Scientist: One isoleucine on a strand of this target, an MBL fold metallo-hydrolase from Actinomycetes, is touched by both the helix and a strand of our 75-residue minibinder. Here are the sequences.

Target: MPAVGYRIEADGLTIAYTGDTAWTDELVELARNADIFICEATWCSNEEGTPPDMHLTGYEAGKAATLAGVKKLVLTHIPPYADGEEALGAAKSTFTGDVELAYLGMELGG

Starting binder: QKIYELPPDKKSRFSFMLAIYPFVKKMLEEGIIPYDSYKEEGKAIVKDSDGNIYEVVWKRKGNFINITATRIKKN

Predicted starting complex, target first:
Amino acid sequence: MPAVGYRIEADGLTIAYTGDTAWTDELVELARNADIFICEATWCSNEEGTPPDMHLTGYEAGKAATLAGVKKLVLTHIPPYADGEEALGAAKSTFTGDVELAYLGMELGG
Amino acid sequence: QKIYELPPDKKSRFSFMLAIYPFVKKMLEEGIIPYDSYKEEGKAIVKDSDGNIYEVVWKRKGNFINITATRIKKN
């Protein structure tokens, strides 16, 4: 049974990192109080995030971040043909904290 | 006891923590038969690019892997 993600705690800091996953209540426990929550948002703002069993929307990433109380949400796994701003918009509609799209060379040190 | 050196830090306090993920994933893949995923746990001693030594403990918790890196002194 593959893991939905990894939770890493070191030096009083916490990073939560998803794999490919659909919504599960364990996303909230994975991310609980993380300083940085790196979450896939493959379906972006597509409410037809179908097949629903494979990936998350930006709405769901933001919802998990809100319920978990994370400090920063980083969206990943945006398909190259998709508009990352749609994923950001969806996540911001459900999470009021700091949200960024992931990019190569990104520095997460705050 | 073997000490694993993780990749160099890329200028962020979170860079070391991000390097832990692929290290643990590799240890799990090499040490665990796929059908026995519920027993995914272990520990290792790692060193970051600044020479800090950590005990890294990983354990499956439900459907995710929980990893704790605790700084230790070398005697």

How do they fit together?

Colleague: Every structure and binding verdict here comes from computation, not experiment. That isoleucine is the target's Ile8. The binder's third strand pairs with the target's backbone at Gly5, Arg7 and Glu9, while its helix lays Phe14, Met17 and Leu18 over a greasy patch around the target's Leu13 and Ile15.

Scientist: Is it correct to say that the binder with Lys10His+Val24Met+Tyr38Val outperforms the starting design?

Colleague: No, it is predicted to underperform. Loop positions 10 and 38 stay off the target, and helix position 24 merely brushes it. The binder shifts, and its Phe14 loses the target's Ile15, but the contacts don't reveal why.

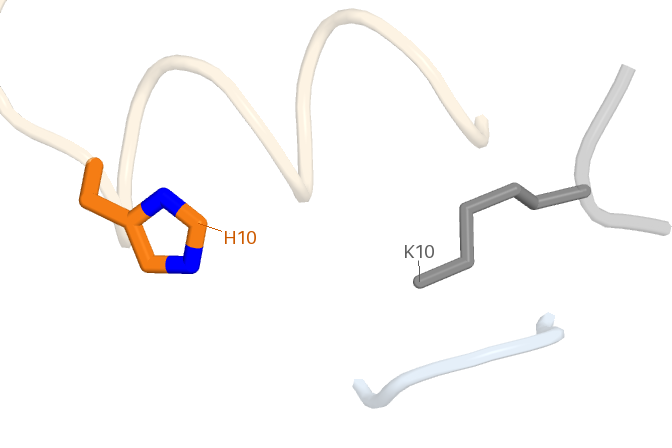
Lys10His, with the old binder laid onto the new pose, the old side chain gray and the new one orange; target residues, blue in close-ups, are too distant to appear. The close-ups each come from a single predicted structure, whose polar contacts are dashed; the discussion ignores those that don't recur across predictions.

Scientist: Would Lys10Ile+Met17Ile+Phe64Ala+Ala69Lys be a gain or a loss?

Colleague: A large predicted loss, with no reliable placement of the binder. Met17 normally covers the target's Ile8 and Ile15, and Phe64 reaches its Leu30. Disturbing helix and strand together may remove too much hydrophobic contact.

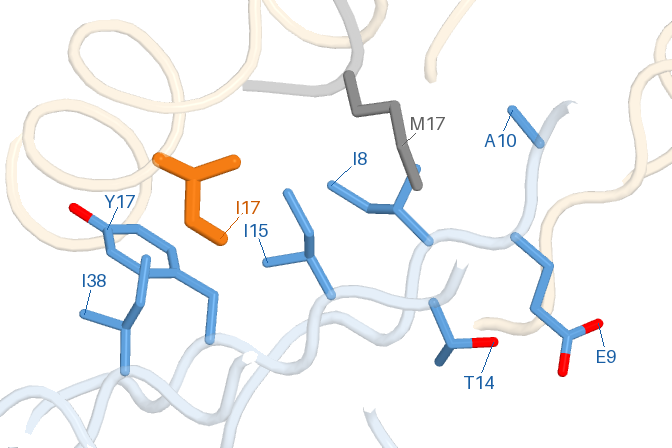
Met17Ile, laid onto the earlier pose, near the target's Ile8, Ala10 and Ile15.

Scientist: Is Leu28Gly+Tyr54Phe+Lys61Arg something I'd regret ordering?

Colleague: Probably; predicted binding gets worse. Without its hydroxyl, position 54 on the second strand cannot hydrogen-bond to the target's Asp11. Arg61 only grazes the target's Glu26, glycine may loosen the helix, and the binder moves.

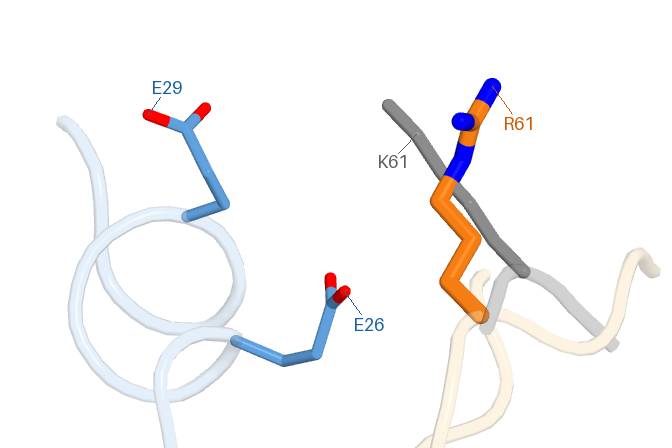
Lys61Arg beside the target's Glu26 and Glu29.

Scientist: After Arg13Gln+Phe14Leu, does it bind more or less avidly?

Colleague: Less avidly, the model suggests. Gln13 keeps touching the target's Leu13. But where Phe14 spans the target's Leu13, Ile15, Ile36 and Leu108, leucine retains only Leu108 in a shifted pose. It may be too small for that patch.

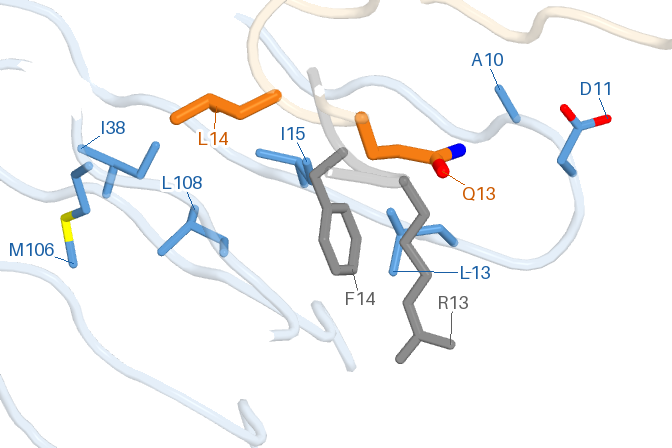
Arg13Gln+Phe14Leu near the target's Leu13, Ile15 and Leu108.

Scientist: Does Met17Leu+Asn63Glu outperform the starting design?

Colleague: Yes, in the prediction, so it becomes the running best. Leu17 keeps methionine's hydrophobic partners, and the binder's Phe16 and Tyr21 gain the target's Ala10 and Ile8, respectively. In the loop, Glu63 trades hydrogen bonds with the target's Glu26 for one to Thr24, despite Glu26's like charge nearby. Either change could be responsible.

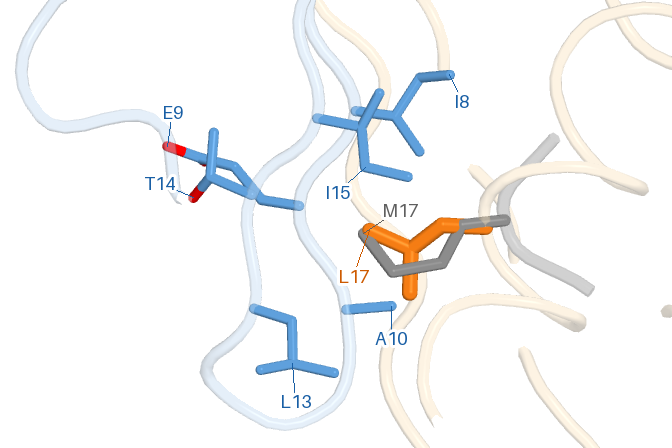
Met17Leu among the target's Ile8, Ala10, Leu13 and Ile15.

Scientist: From there, is Phe14Ile+Ile53Glu+Glu63Asn a gain or a loss?

Colleague: A heavy computed loss. The binder slides, Ile14 leaves the target altogether, and Leu17 loses the target's Ile8. Position 53 makes no contact and Asn63 restores the starting residue, so I suspect the missing ring.

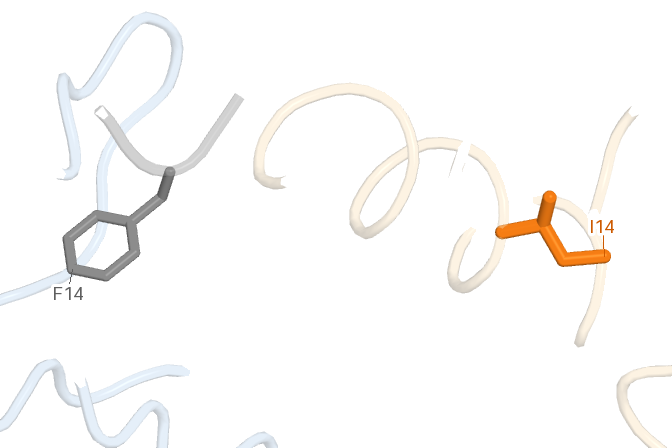
Phe14Ile, with the old binder laid onto the new pose and no target residue close enough to draw.

Scientist: Would I regret ordering Arg13Leu+Ile65Gln+Asn66Glu?

Colleague: Probably; predicted binding is far worse, and the placement is uncertain. Glutamine puts a polar group where Ile65 meets the target's Ala3 and Tyr6, and Glu66 brings negative charge near the target's Glu9. Both might unsettle the strand pairing.

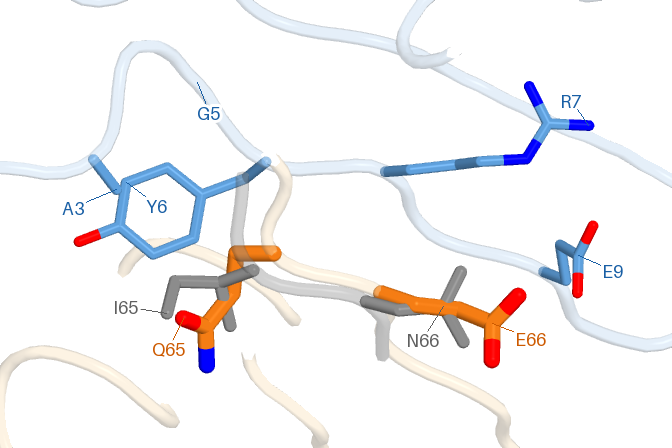
Ile65Gln+Asn66Glu, laid onto the earlier pose, alongside the target's Tyr6, Arg7 and Glu9.

Scientist: More or less avid after Tyr21Phe+Ala69Val?

Colleague: Less, as modelled. Phe21 in the helix adds the target's Ile15, and Val69 on the strand adds its Ala10. Yet the binder's Leu17 loses Ile8, and its Ser12 loses a hydrogen bond to the target's Leu108 backbone. Local gains may cost fit elsewhere.

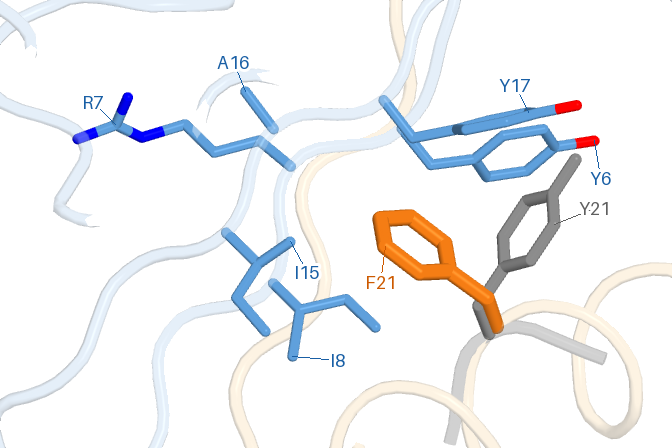
Tyr21Phe near the target's Tyr6, Ile8, Ile15 and Tyr17.

Scientist: Is it correct that Phe14Leu+Leu17Phe+Tyr21Leu beats the running best?

Colleague: No, it is expected to underperform. Leu14 again reaches only the target's Leu108, Phe17 drops its Thr14, and Leu21 drops its Ile8. The helix face remains hydrophobic, so shape seems to matter too.

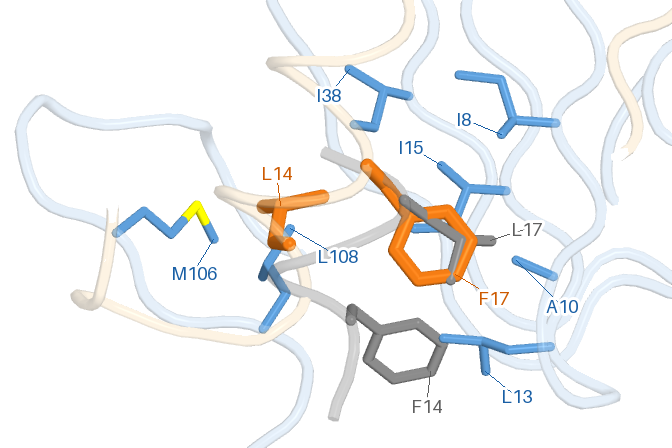
Phe14Leu+Leu17Phe facing the target's Ile8, Leu13, Ile15 and Leu108.

Scientist: Gain or loss for Tyr54Trp+Glu63Leu+Ala69Val?

Colleague: A large loss in the prediction. Tryptophan gives up the hydrogen bond to the target's Asp11, and Leu63 the one to Thr24. Val69 again touches the target's Ala10. Those missing polar links may outweigh the removal of charge near the target's Glu26.

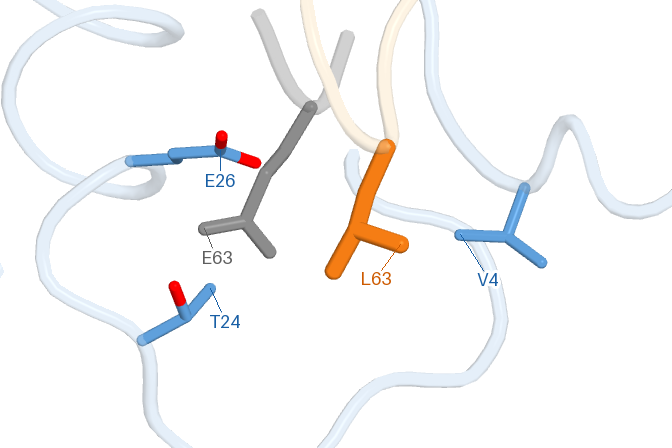
Glu63Leu beside the target's Val4, Thr24 and Glu26.

Scientist: Would I regret Arg13Lys+Pro22Arg+Ile65Leu+Asn66Phe?

Colleague: No, predicted binding improves, making this the running best. Where Asn66 hardly reaches the target, Phe66 lies against its Arg7, Glu29 and Leu30. Leu65 preserves the strand pairing, Lys13 keeps the target's Leu13, and Arg22 makes no contact. The binder's Lys61 also gains a salt bridge to the target's Glu29. The new ring is a plausible contributor, though not isolated.

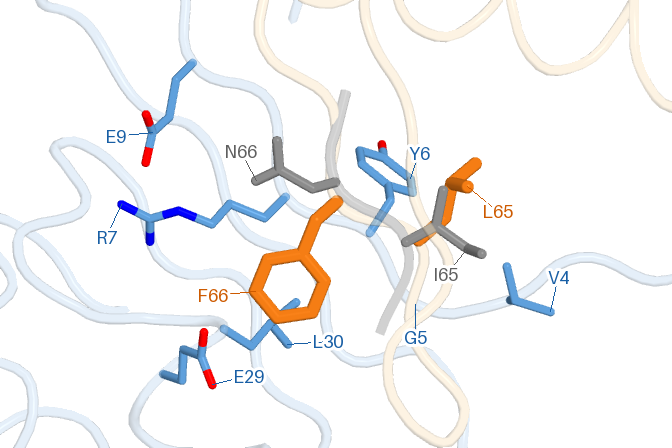
Ile65Leu+Asn66Phe near the target's Tyr6, Arg7, Glu29 and Leu30.

Scientist: Building on that, is Ser15Ile+Leu18Lys more or less avid?

Colleague: Less avid, by the model. Position 15 stays off the target. Leu18 rests on the target's Ile15, whereas lysine only skims Gly109 and Gly110. A charged tip probably suits that greasy surface poorly.

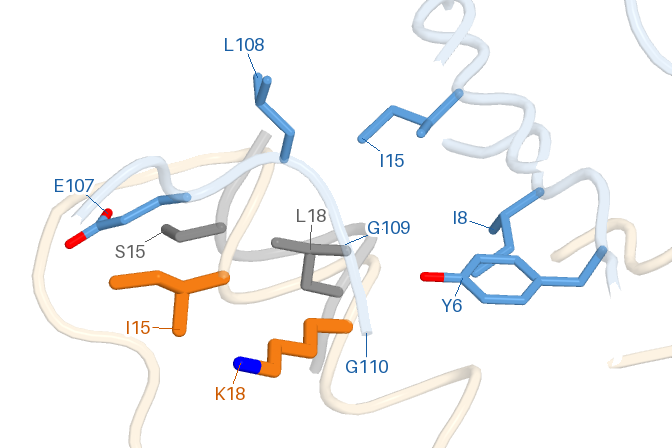
Ser15Ile+Leu18Lys near the target's Ile15, Gly109 and Gly110.

Scientist: Does Lys11Arg+Leu17Ile outperform the running best?

Colleague: No, its predicted binding is weaker. Position 11 makes no contact either way. Ile17 keeps the target's Ile8 and Ile15 but loses Ala10, Leu13 and Thr14. Branching next to the backbone may limit its reach from the helix.

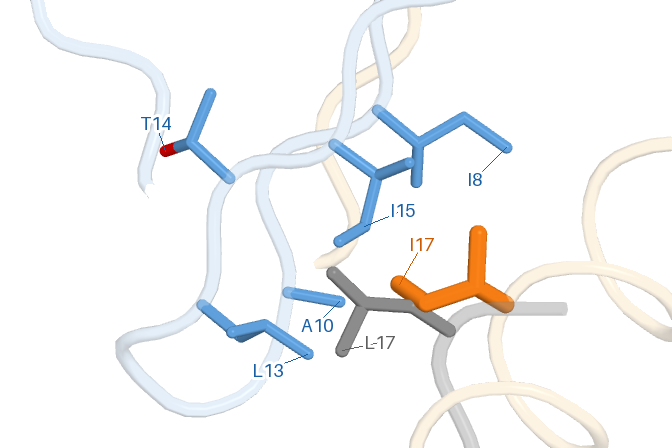
Leu17Ile among the target's Ile8, Ala10, Leu13 and Ile15.

Scientist: Would Phe14Glu+Leu18Ser+Tyr54Leu+Phe64Ile be a gain or a loss?

Colleague: A steep predicted loss, with the binder docked differently. Positions 14, 18 and 54 all leave the target. Ile64 keeps the target's Glu26 and Leu27 and adds Thr24, but loses Gly5, Thr18, Thr21 and Leu30. Too much changes to single out a cause.

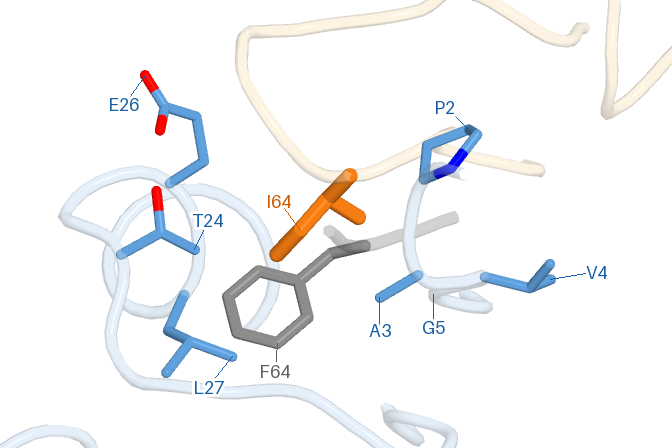
Phe64Ile, with the old binder laid onto the new pose, near the target's Thr24, Glu26 and Leu27.

Scientist: Is Lys11Arg+Leu17Gln+Glu63Pro+Phe66Gln an order I'd regret?

Colleague: Probably; modelled binding falls sharply and the binder shifts. Of their former target partners, Gln17 keeps only Ile8 and Ile15, and Gln66 only Leu30, while Pro63 meets Thr24. Polar amides are likely poor substitutes for those hydrophobic side chains.

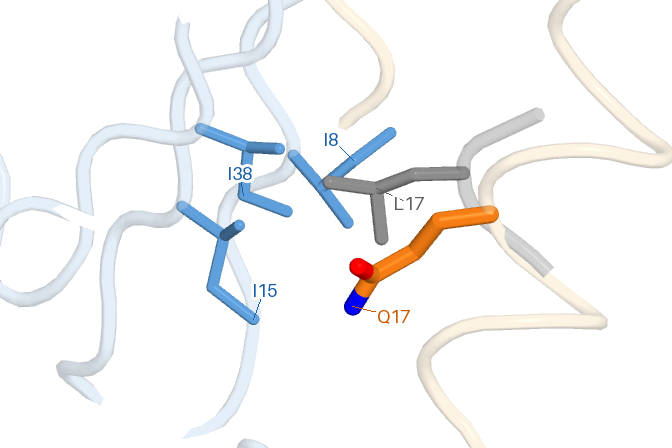
Leu17Gln, with the old binder laid onto the new pose, near the target's Ile8, Ile15 and Ile38.

Scientist: And after Glu29Phe+Leu65Tyr, more or less avid?

Colleague: Apparently neither; predicted binding is about level, so the running best stays. Tyr65 keeps the backbone pairing and adds contact with the target's Val4 and Tyr6, while Phe29 in the helix just brushes Tyr6. There seems to be room for a ring at 65, without evident benefit.

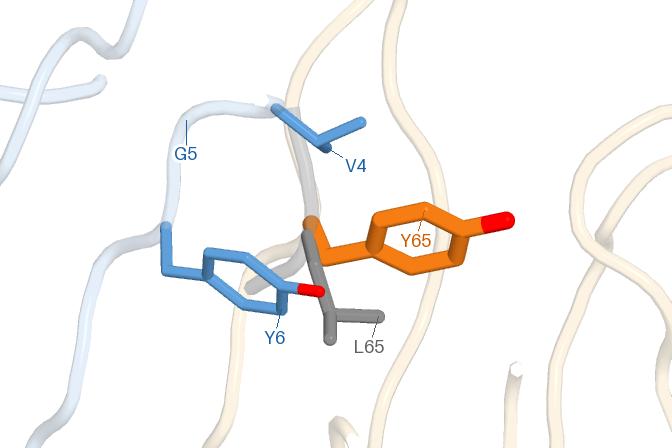
Leu65Tyr beside the target's Val4, Gly5 and Tyr6.

Scientist: Is it correct that Arg22His+Glu29Gln does better than the running best?

Colleague: No, computed performance is on par, and neither change is kept. Helix position 22 stays clear of the target, and position 29 loses only a faint touch on the target's Met1.

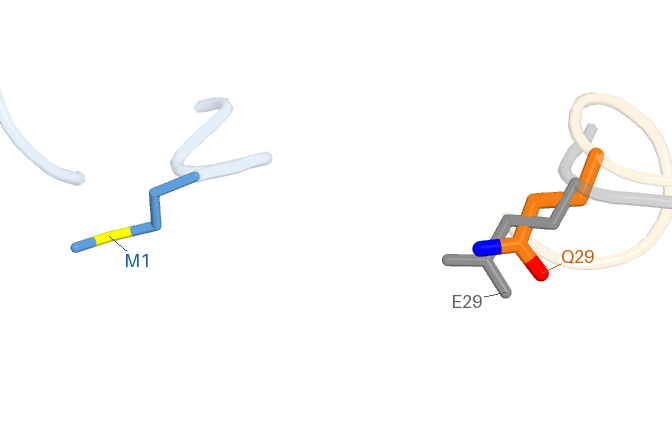
Glu29Gln near the target's Met1.

Scientist: Gain or loss with Arg22Pro+Glu63Asn+Phe66Asn?

Colleague: A predicted loss. These all restore starting residues. Asn63 makes a backbone hydrogen bond with the target's Val4, but Asn66 abandons its Glu29 and Leu30, and the binder's Lys61 loses its salt bridge. That fits a role for the ring at 66, though proline could also strain the helix.

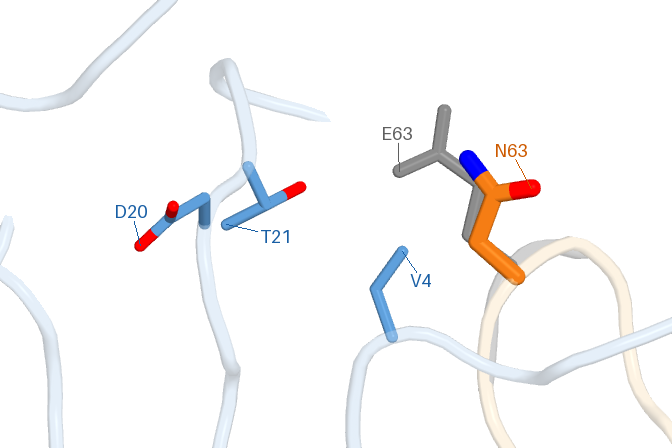
Glu63Asn near the target's Val4, Asp20 and Thr21.

Scientist: Would I regret ordering Pro8Tyr+Thr68Lys+Arg71Leu?

Colleague: No, expected binding improves, and it becomes the running best. On the third strand, Lys68 lies against the target's Glu9, which threonine only grazes. Opposite charges may help, though no salt bridge appears. Tyr8 and Leu71 make no steady contact, while the binder's Glu63 regains its backbone bond to the target's Val4. The credit can't be divided.

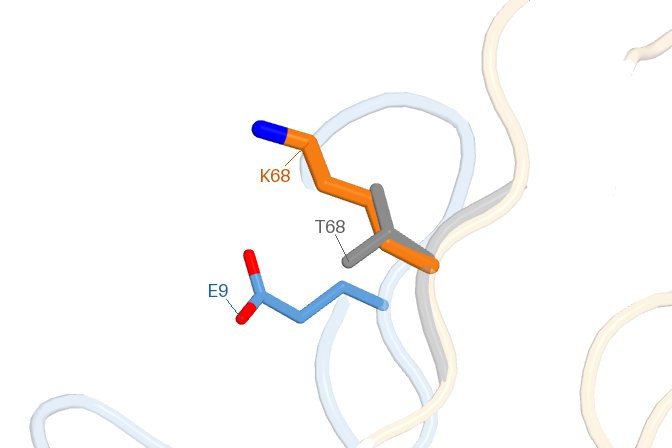
Thr68Lys beside the target's Glu9.

Scientist: Which design comes out best overall?

Colleague: That one, combining Met17Leu+Asn63Glu, Arg13Lys+Pro22Arg+Ile65Leu+Asn66Phe and Pro8Tyr+Thr68Lys+Arg71Leu. It is predicted to bind far better than the start, with a confidently modelled interface.

Final binder: QKIYELPYDKKSKFSFLLAIYRFVKKMLEEGIIPYDSYKEEGKAIVKDSDGNIYEVVWKRKGEFLFIKATLIKKN

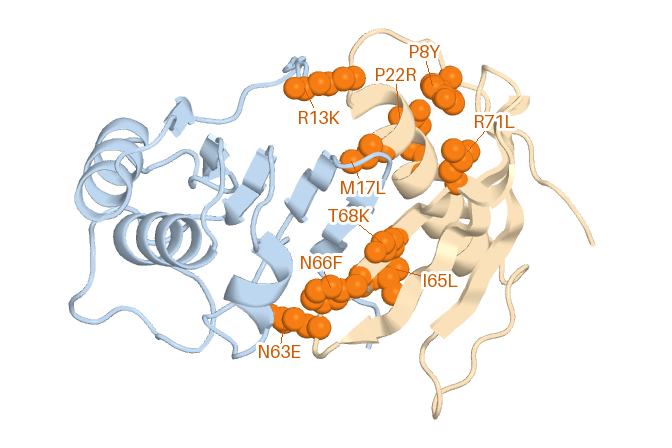
The final complex, with the target pale blue, the binder pale orange and side chains that differ from the start as orange spheres.

Scientist: So what does this target want from a binder?

Colleague: The predictions favor a strand paired with the target's Gly5, Arg7 and Glu9, beside a hydrophobic helix face. On the helix, they favor Phe14, Leu17 and Leu18 over the patch around the target's Ile15, with Tyr21 against its Tyr6 and Ile8. On the strand, they favor rings at 64 and 66 reaching the target's Leu30, leucine or tyrosine at 65, Ile67 against the target's Ile8, and a small Ala69. Around these, Tyr54 suits the target's Asp11, Lys61 its Glu29, and perhaps Lys68 its Glu9.

They disfavor replacing the rings at 14, 64 or 66, isoleucine at 17, polar residues at 17, 18 or 65, and losing Tyr54's hydroxyl. Every step combines changes, so each of these preferences remains an inference.